# Reading a nanobody interface with YabP

The target is the sporulation protein YabP from Bacillaceae: MDSTGGKTVEHDVTMRGRKVIEITGVKQVESFDSEEFLLETVMGFLSIRGQNLQMKNLDVDKGVVSIKGKVYDLVYVDEHGGDKAKGLFSKLFK

The starting binder is a nanobody: QVQLQESGGGLVQAGGSLRLSCAASGTTIINKIMGWYRQAPGKQREWVAGINTRGNTDYADFVKGRFTISRDNAKNTVFLQMNSLKPEDTAVYYCNRLKPFRYRDDDPWGKGTQVTVSS

In silico complex, binder last:
């Protein structure tokens, strides 16, 4: 439960000028570097790849992440079958 | 250029222990989920253990209770303590960043470190 209560923030992705991307509905930044961010969102895990990516803003209370850089793609990570390791990727080791 | 250097493997009797190290260069691991993998001849590479950015860990069933993954962010290094080794653990062991889906630019695999467990 977030600290504000009420309805959770919807998940939106907004890109302005291919320079800044703002993501809402973010639960956690799982990992990042200058070429990739992996975010847990209310709609699943989102991979954002690009060049010279920088986290410009993180507001954990509002669930908002702003990333500056040249975005190449955004991919929602779907669970793949195969490995029976108890859904390792869906947990990401909580 | 990201490089991963695994070390600490060797020949050990069943029931023995080894500690593997993975030194990363060309990147820092502090903001990355890291894992250990292994590959025996003729088999596919399989995930063994993982550690997230918060220090929480998980393990494949076949090593649970015997292996422990850890990280030292100041040394940019990941470790795998392997206890109660079995002949079935014989493989080349690799570390890498965990990528739950597709890759854009492959993080390279290191050369790995051979672990051989004799009966």
């Amino acid at each position: 439960m977030d600290s504000t209560g009420g309805k959770t923030v919807e998940h939106d992705v907004t890109m302005r000028g291919r320079k800044v991307i703002e993501i809402t509905g973010v639960k956690q930044v799982e990992s990042f570097d200058s070429e990739e961010f992996l975010l847990e969102t209310v709609m699943g895990f989102l991979s954002i790849r690009g060049q010279n990516l920088q986290m410009k803003n993180l507001d954990v209370d509002k669930g908002v992440v702003s990333i500056k850089g040249k975005v190449y793609d955004l991919v929602y990570v779907d669970e793949h079958g195969g490995d029976k390791a108890k859904g390792l990727f869906s947990k990401l080791f909580k | 250029q990201v490089q991963l250097q695994e070390s600490g493997g060797g020949l050990v009797q069943a029931g023995g222990s080894l500690r593997l190290s993975c030194a990363a260069s060309g990147t820092t691991i502090i903001n990355k989920i890291m894992g250990w993998y292994r590959q025996a001849p003729g088999k596919q590479r399989e995930w063994v253990a993982g550690i997230n950015t918060r220090g929480n860990t998980d393990y494949a069933d076949f090593v649970k209770g015997r292996f422990t993954i850890s990280r030292d962010n100041a040394k940019n290094t990941v470790f795998l303590q392997m206890n109660s080794l079995k002949p079935e653990d014989t493989a080349v062991y690799y570390c890498n960043r965990l990528k739950p889906f597709r890759y854009r630019d492959d993080d390279p695999w290191g050369k790995g470190t051979q672990v051989t467990v004799s009966s």

The site combines target strand residues, including E30 to D33, E36, L38, F45, R49 and V75, with loop residues such as E35, V77, L88, F89 and L92 to K94. Numbering runs sequentially along each chain, without an antibody scheme, and mutations always belong to the binder. Every structure and binding outcome here is computed, not measured.

## 1. G50E

G50, in CDR2, only grazes target F93. Would a G50E variant beat the current lead, our starting design? Probably not; it is predicted to fall far short. No reliable pose emerges, perhaps because glutamate brings bulk and charge beside a hydrophobic ring.

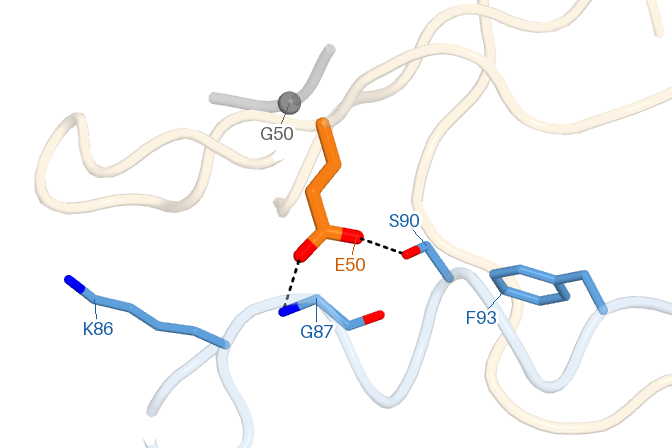
G50E near target S90 and F93, with the old side chain gray, the new one orange and target residues blue. Here and below, any dashes link polar atoms that lie close in one sampled model; the text follows the consensus of the predictions, so the two can differ.

## 2. N52F

N52, also in CDR2, hydrogen-bonds to the backbone of target L92 and rests against F93. Is N52F a favorable change? No, the prediction is strongly unfavorable. The model cannot place this binder confidently. Phenylalanine cannot make that hydrogen bond, which may explain the loss.

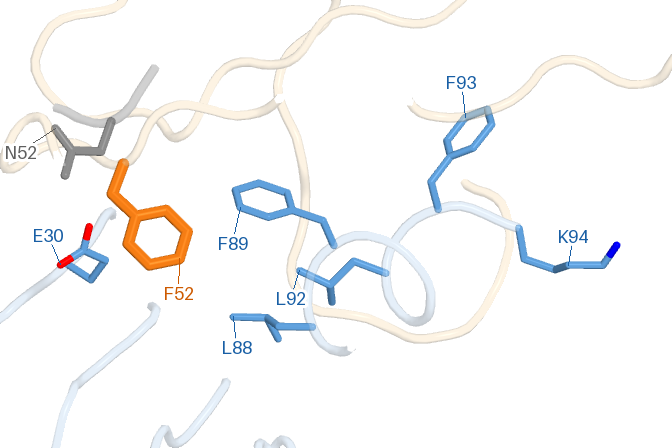
N52F beside target L92, F93 and K94.

## 3. G50F and F101Y

G50 skims target F93, while F101, in CDR3, lies against target V77. Are G50F and F101Y together likely to harm binding? Yes, severe harm is predicted, and no dependable pose remains. Crowding at position 50 is plausible, but the tyrosine's effect cannot be separated out.

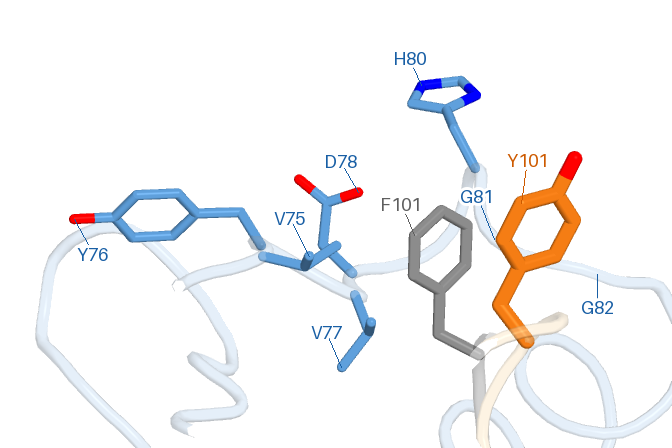
F101Y near target V75, Y76 and V77.

## 4. G50V

Does G50V, a smaller substitution at the glycine bordering target F93, affect binding? It seems to: predicted binding weakens sharply, and the pose is uncertain. Charged, aromatic and small branched replacements have now all appeared in much poorer designs, suggesting there is little room for a side chain.

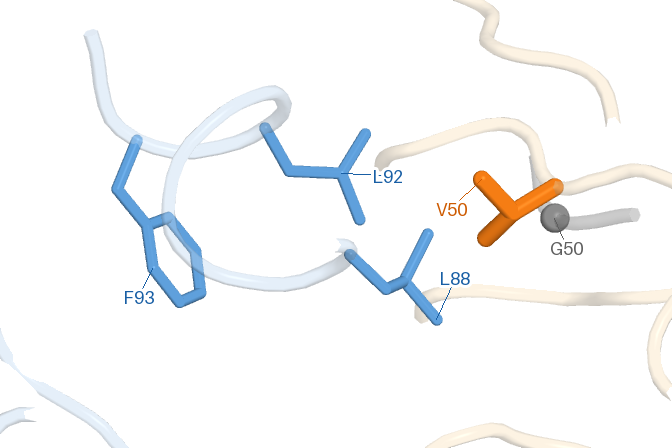
G50V near target L88, L92 and F93.

## 5. N56W and D58M

In CDR2, N56 touches target F93 and K94 and hydrogen-bonds to their backbone, while D58 contacts F93. What happens to affinity with N56W and D58M? Predicted affinity falls steeply, with no trustworthy pose. Losing asparagine's backbone bonds may matter, though either mutation could be responsible.

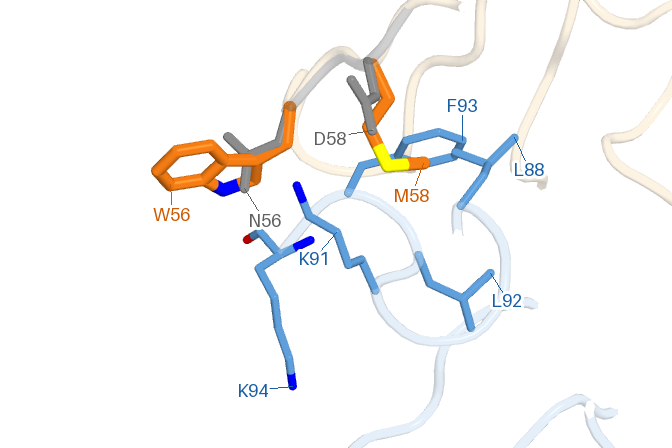
N56W and D58M overlaid on the earlier design's pose, near target L92, F93 and K94.

## 6. D58Q and P100F

D58 sits against target F93, and P100, in CDR3, against target L38, V77 and F89. After D58Q and P100F, does the binder attach better? No, it is predicted to attach about as before, so neither is kept.

Q58 retains F93 and hydrogen-bonds to target S90. F100 touches target A85 and F89, while binder F101 picks up L38. Gains and losses may cancel.

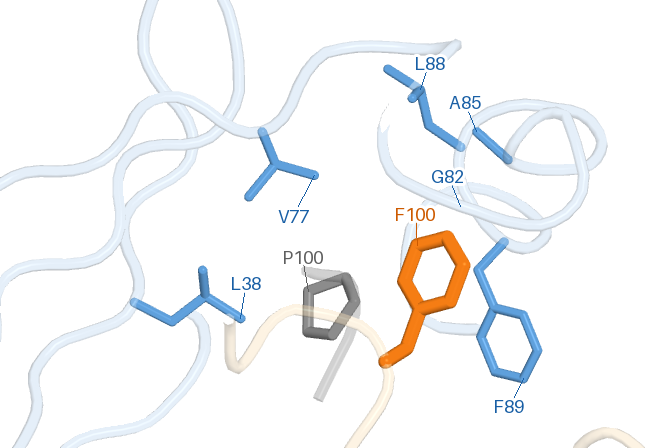
P100F among target L38, V77, A85 and F89.

## 7. K32H

K32, in CDR1, leans on target D33 and forms a salt bridge with it. Would a K32H variant outdo the current lead? Most likely, yes; predicted binding improves, and this becomes the current lead.

H32 stays against D33, exchanging the salt bridge for a hydrogen bond. Elsewhere, binder F101 gains target F45 and L88, P100 trades V77 for L92, and N56 loses its bond to F93. The benefit may come from this resettling as much as from histidine's own bond.

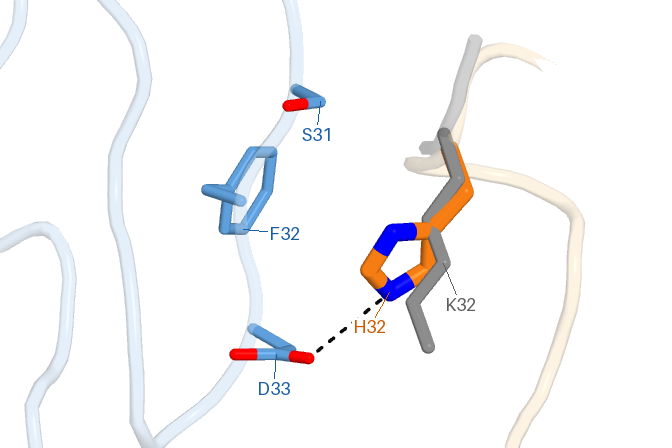
K32H beside target S31, F32 and D33.

## 8. D58Q

In the current lead, D58 hydrogen-bonds to target S90 and touches F93. Is D58Q alone favorable? No, it is predicted to be very unfavorable, leaving no credible pose. Glutamine was tolerated alongside P100F in design 6, so its effect appears to depend on the surrounding sequence. The contacts do not explain why.

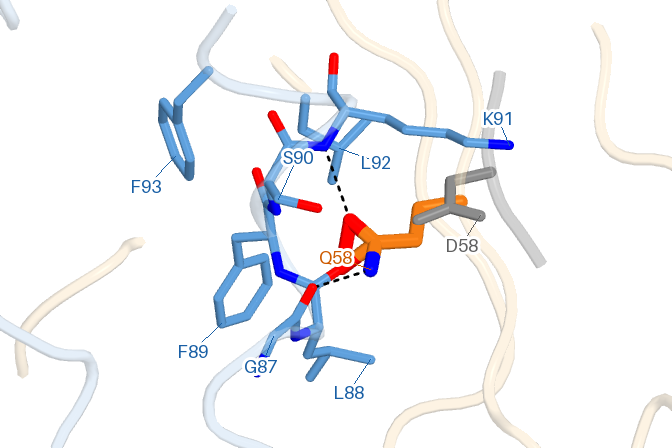
D58Q near target S90 and F93.

## 9. N31D and F101R

N31, in CDR1, rests on target F32, with a hydrogen bond joining their backbones. F101 nestles among target F45, V77, L88 and L92. Should we expect N31D with F101R to hurt? Yes, predicted binding drops heavily, and the model finds no convincing placement. Arginine probably suits that hydrophobic patch poorly, but this pair cannot establish it.

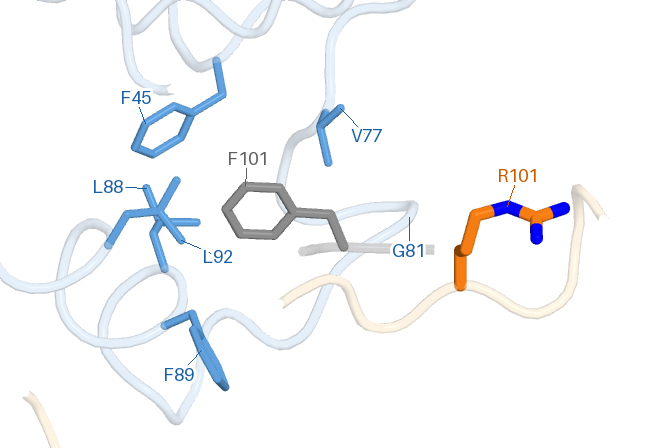
F101R superimposed on the earlier design's pose, among target F45, V77, L88 and L92.

## 10. I33S and T57I

I33, in CDR1, presses against target L92 and F93, while T57, in CDR2, just brushes F93. Do I33S and T57I alter binding? Apparently so: modeled binding is far weaker, without a reliable pose. Small, polar serine may leave those hydrophobic residues uncovered, although T57I could also contribute.

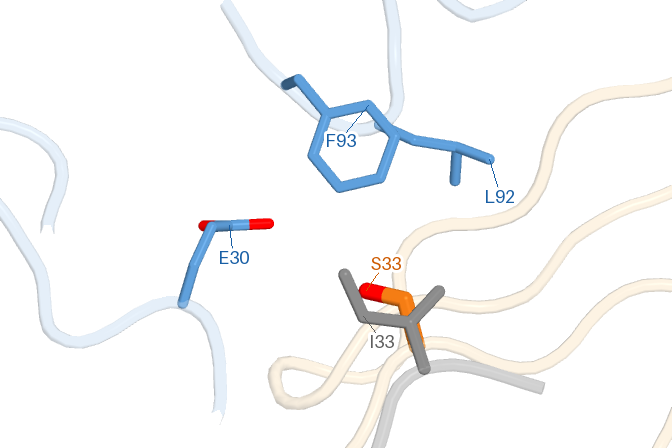
I33S near target E30, L92 and F93.

## 11. N31D

N31 contacts target F32 and bonds to its backbone. What does N31D alone do to affinity? Predicted affinity falls a long way.

The backbone bond survives, but the packing against F32 disappears. Binder D58, P100 and F101 also lose contacts, despite gains at N56 and Y103. A negative charge near target D33 may be unwelcome, and this mutation could suffice to explain design 9.

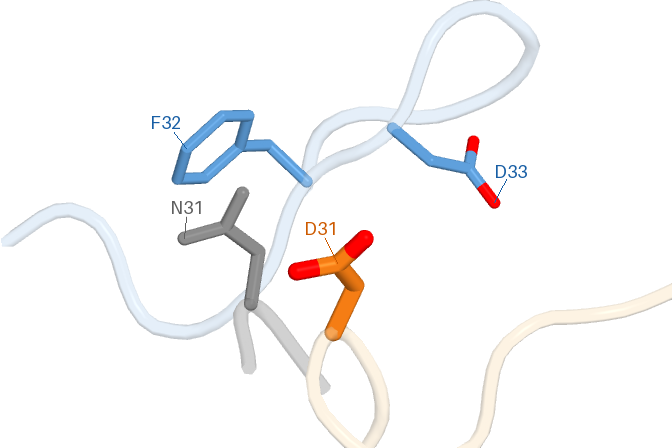
N31D beside target F32 and D33.

## 12. L98F and P100F

In CDR3, L98 touches target F89 and F93, and P100 touches target L92. With L98F and P100F, does the binder hold on better? Yes, according to the prediction, and both pass into the current lead.

F98 contacts F89 and L92, while F100 spreads across target L38, F45, V77, L88 and L92. Binder F101 gives up F45 and L88 and gains V75. Fuller coverage of the hydrophobic patch probably helps, though neither mutation is tested alone.

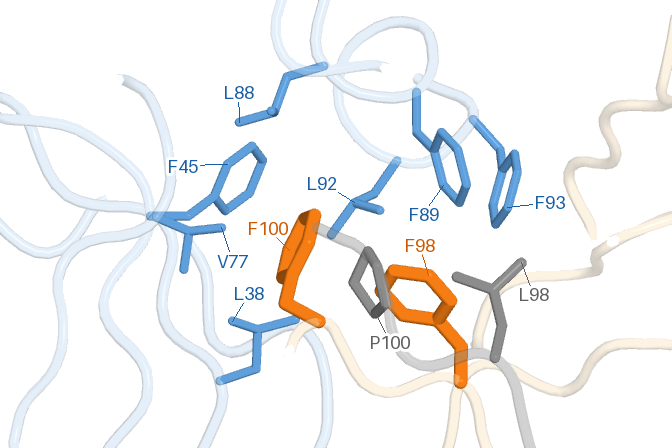
L98F and P100F among target L38, F45, V77, F89 and L92.

## 13. K99R

K99, in CDR3, forms a salt bridge with target E36. Would a K99R variant surpass the current lead? Probably not; it is predicted to bind less well. Yet R99 lies against E36 and forms salt bridges with both E36 and target D33. These contacts do not explain the decline: extra salt bridges guarantee nothing.

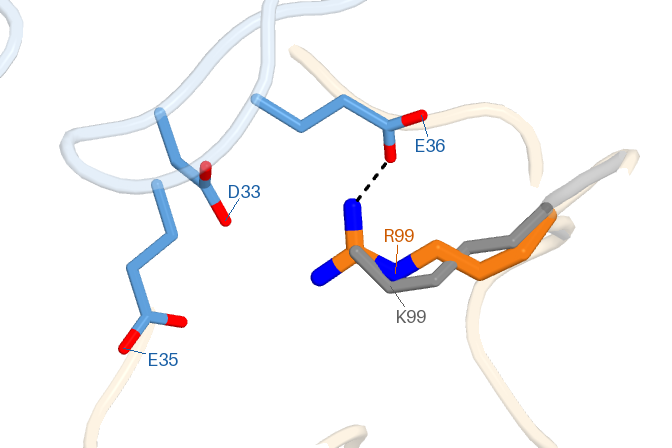
K99R near target D33, E35 and E36.

## 14. H32R and D107K

H32 touches and hydrogen-bonds to target D33, while D107, in CDR3, has no lasting target contact. Are H32R and D107K a favorable pair? Yes, the prediction is favorable, and this design becomes the current lead.

R32 forms salt bridges with target D33 and E36, hydrogen-bonds to S31 and rests on F32. K107 pairs with target E35, as does binder R97. Binder I33 gains a backbone bond to S31, while K99 loses its bridge to E36. Both mutations plausibly complement this acidic stretch, so the credit cannot be divided.

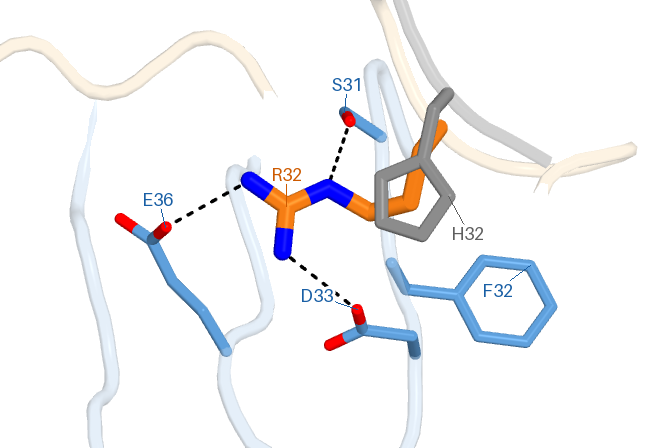
H32R beside target S31, F32, D33 and E36.

## 15. R97Y and K99R

R97, in CDR3, forms salt bridges with target D33 and E35, while K99 now hardly reaches E36. Are R97Y and K99R likely to damage binding? Yes, the predicted damage is large.

Y97 finds no stable partner, and R99 remains at the margin. Binder F100 and F101 gain backbone bonds to E36, but R32 loses its hold on S31, F32 and E36. Removing R97's charge probably costs binding, although K99R was also unfavorable earlier.

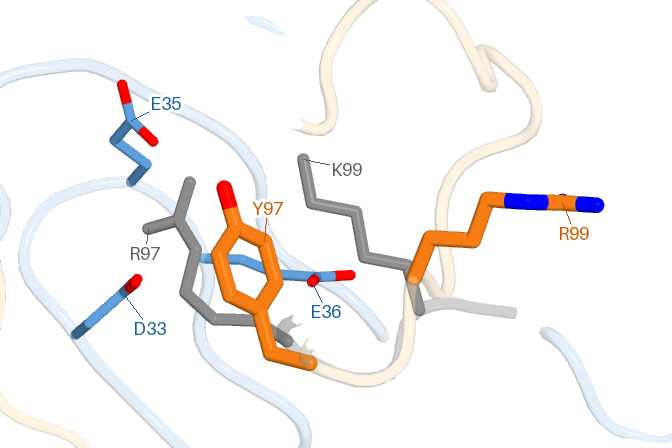
R97Y and K99R near target D33, E35 and E36.

## 16. F100R and F101W

F100 covers target L38, F45, V77, F89 and L92, and F101 touches target V75 and V77. Do F100R and F101W change binding? They seem to: it is predicted to weaken greatly.

R100 touches only L88 and F89, while W101 meets S47, V77 and F89. Binder K107 switches from E35 to E36. Replacing the central ring with a charge is a likely cause, with tryptophan's share unknown.

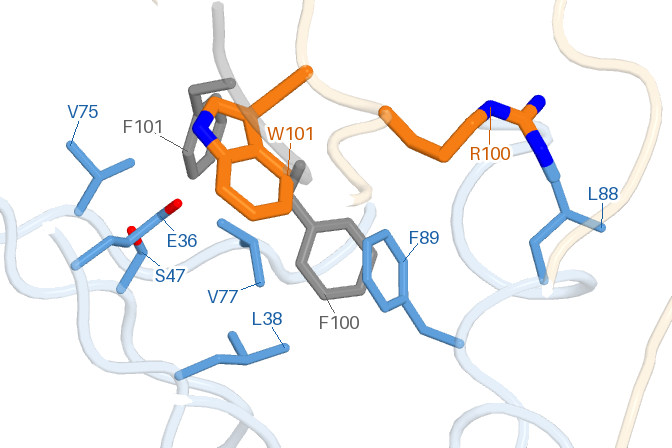
F100R and F101W among target L38, S47, V77, L88 and F89.

## What this target wants

The best design is design 14, which carries K32R, L98F, P100F and D107K and is predicted to bind far better than the start.

Its sequence is: QVQLQESGGGLVQAGGSLRLSCAASGTTIINRIMGWYRQAPGKQREWVAGINTRGNTDYADFVKGRFTISRDNAKNTVFLQMNSLKPEDTAVYYCNRFKFFRYRDDKPWGKGTQVTVSS

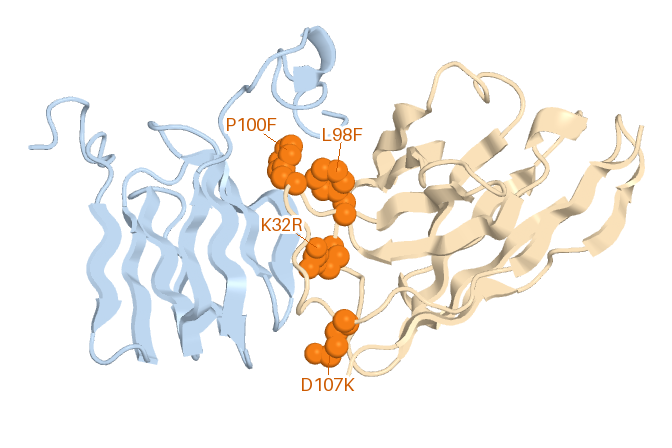
The final complex, with the target pale blue, the binder pale orange and side chains that differ from the start as orange spheres.

The predictions favor aromatic side chains at binder positions 98, 100 and 101, covering the hydrophobic surface around target L38, F45, V75, V77, F89 and L92. They also favor positive charges at binder positions 32, 97 and 107, facing target D33, E35 and E36.

Around target F93, they favor keeping the binder's arrangement: hydrophobic I33 and framework W47, tiny G50, N52 and N56 for backbone hydrogen bonds, and D58. Neutral N31 is preferred against target F32.

The modeled results argue against a side chain at binder position 50, bulky replacements for the CDR2 asparagines, aspartate at 31, arginine at 99 and charges in the hydrophobic patch. Several of these preferences rest on paired mutations, so they are less certain for any single position.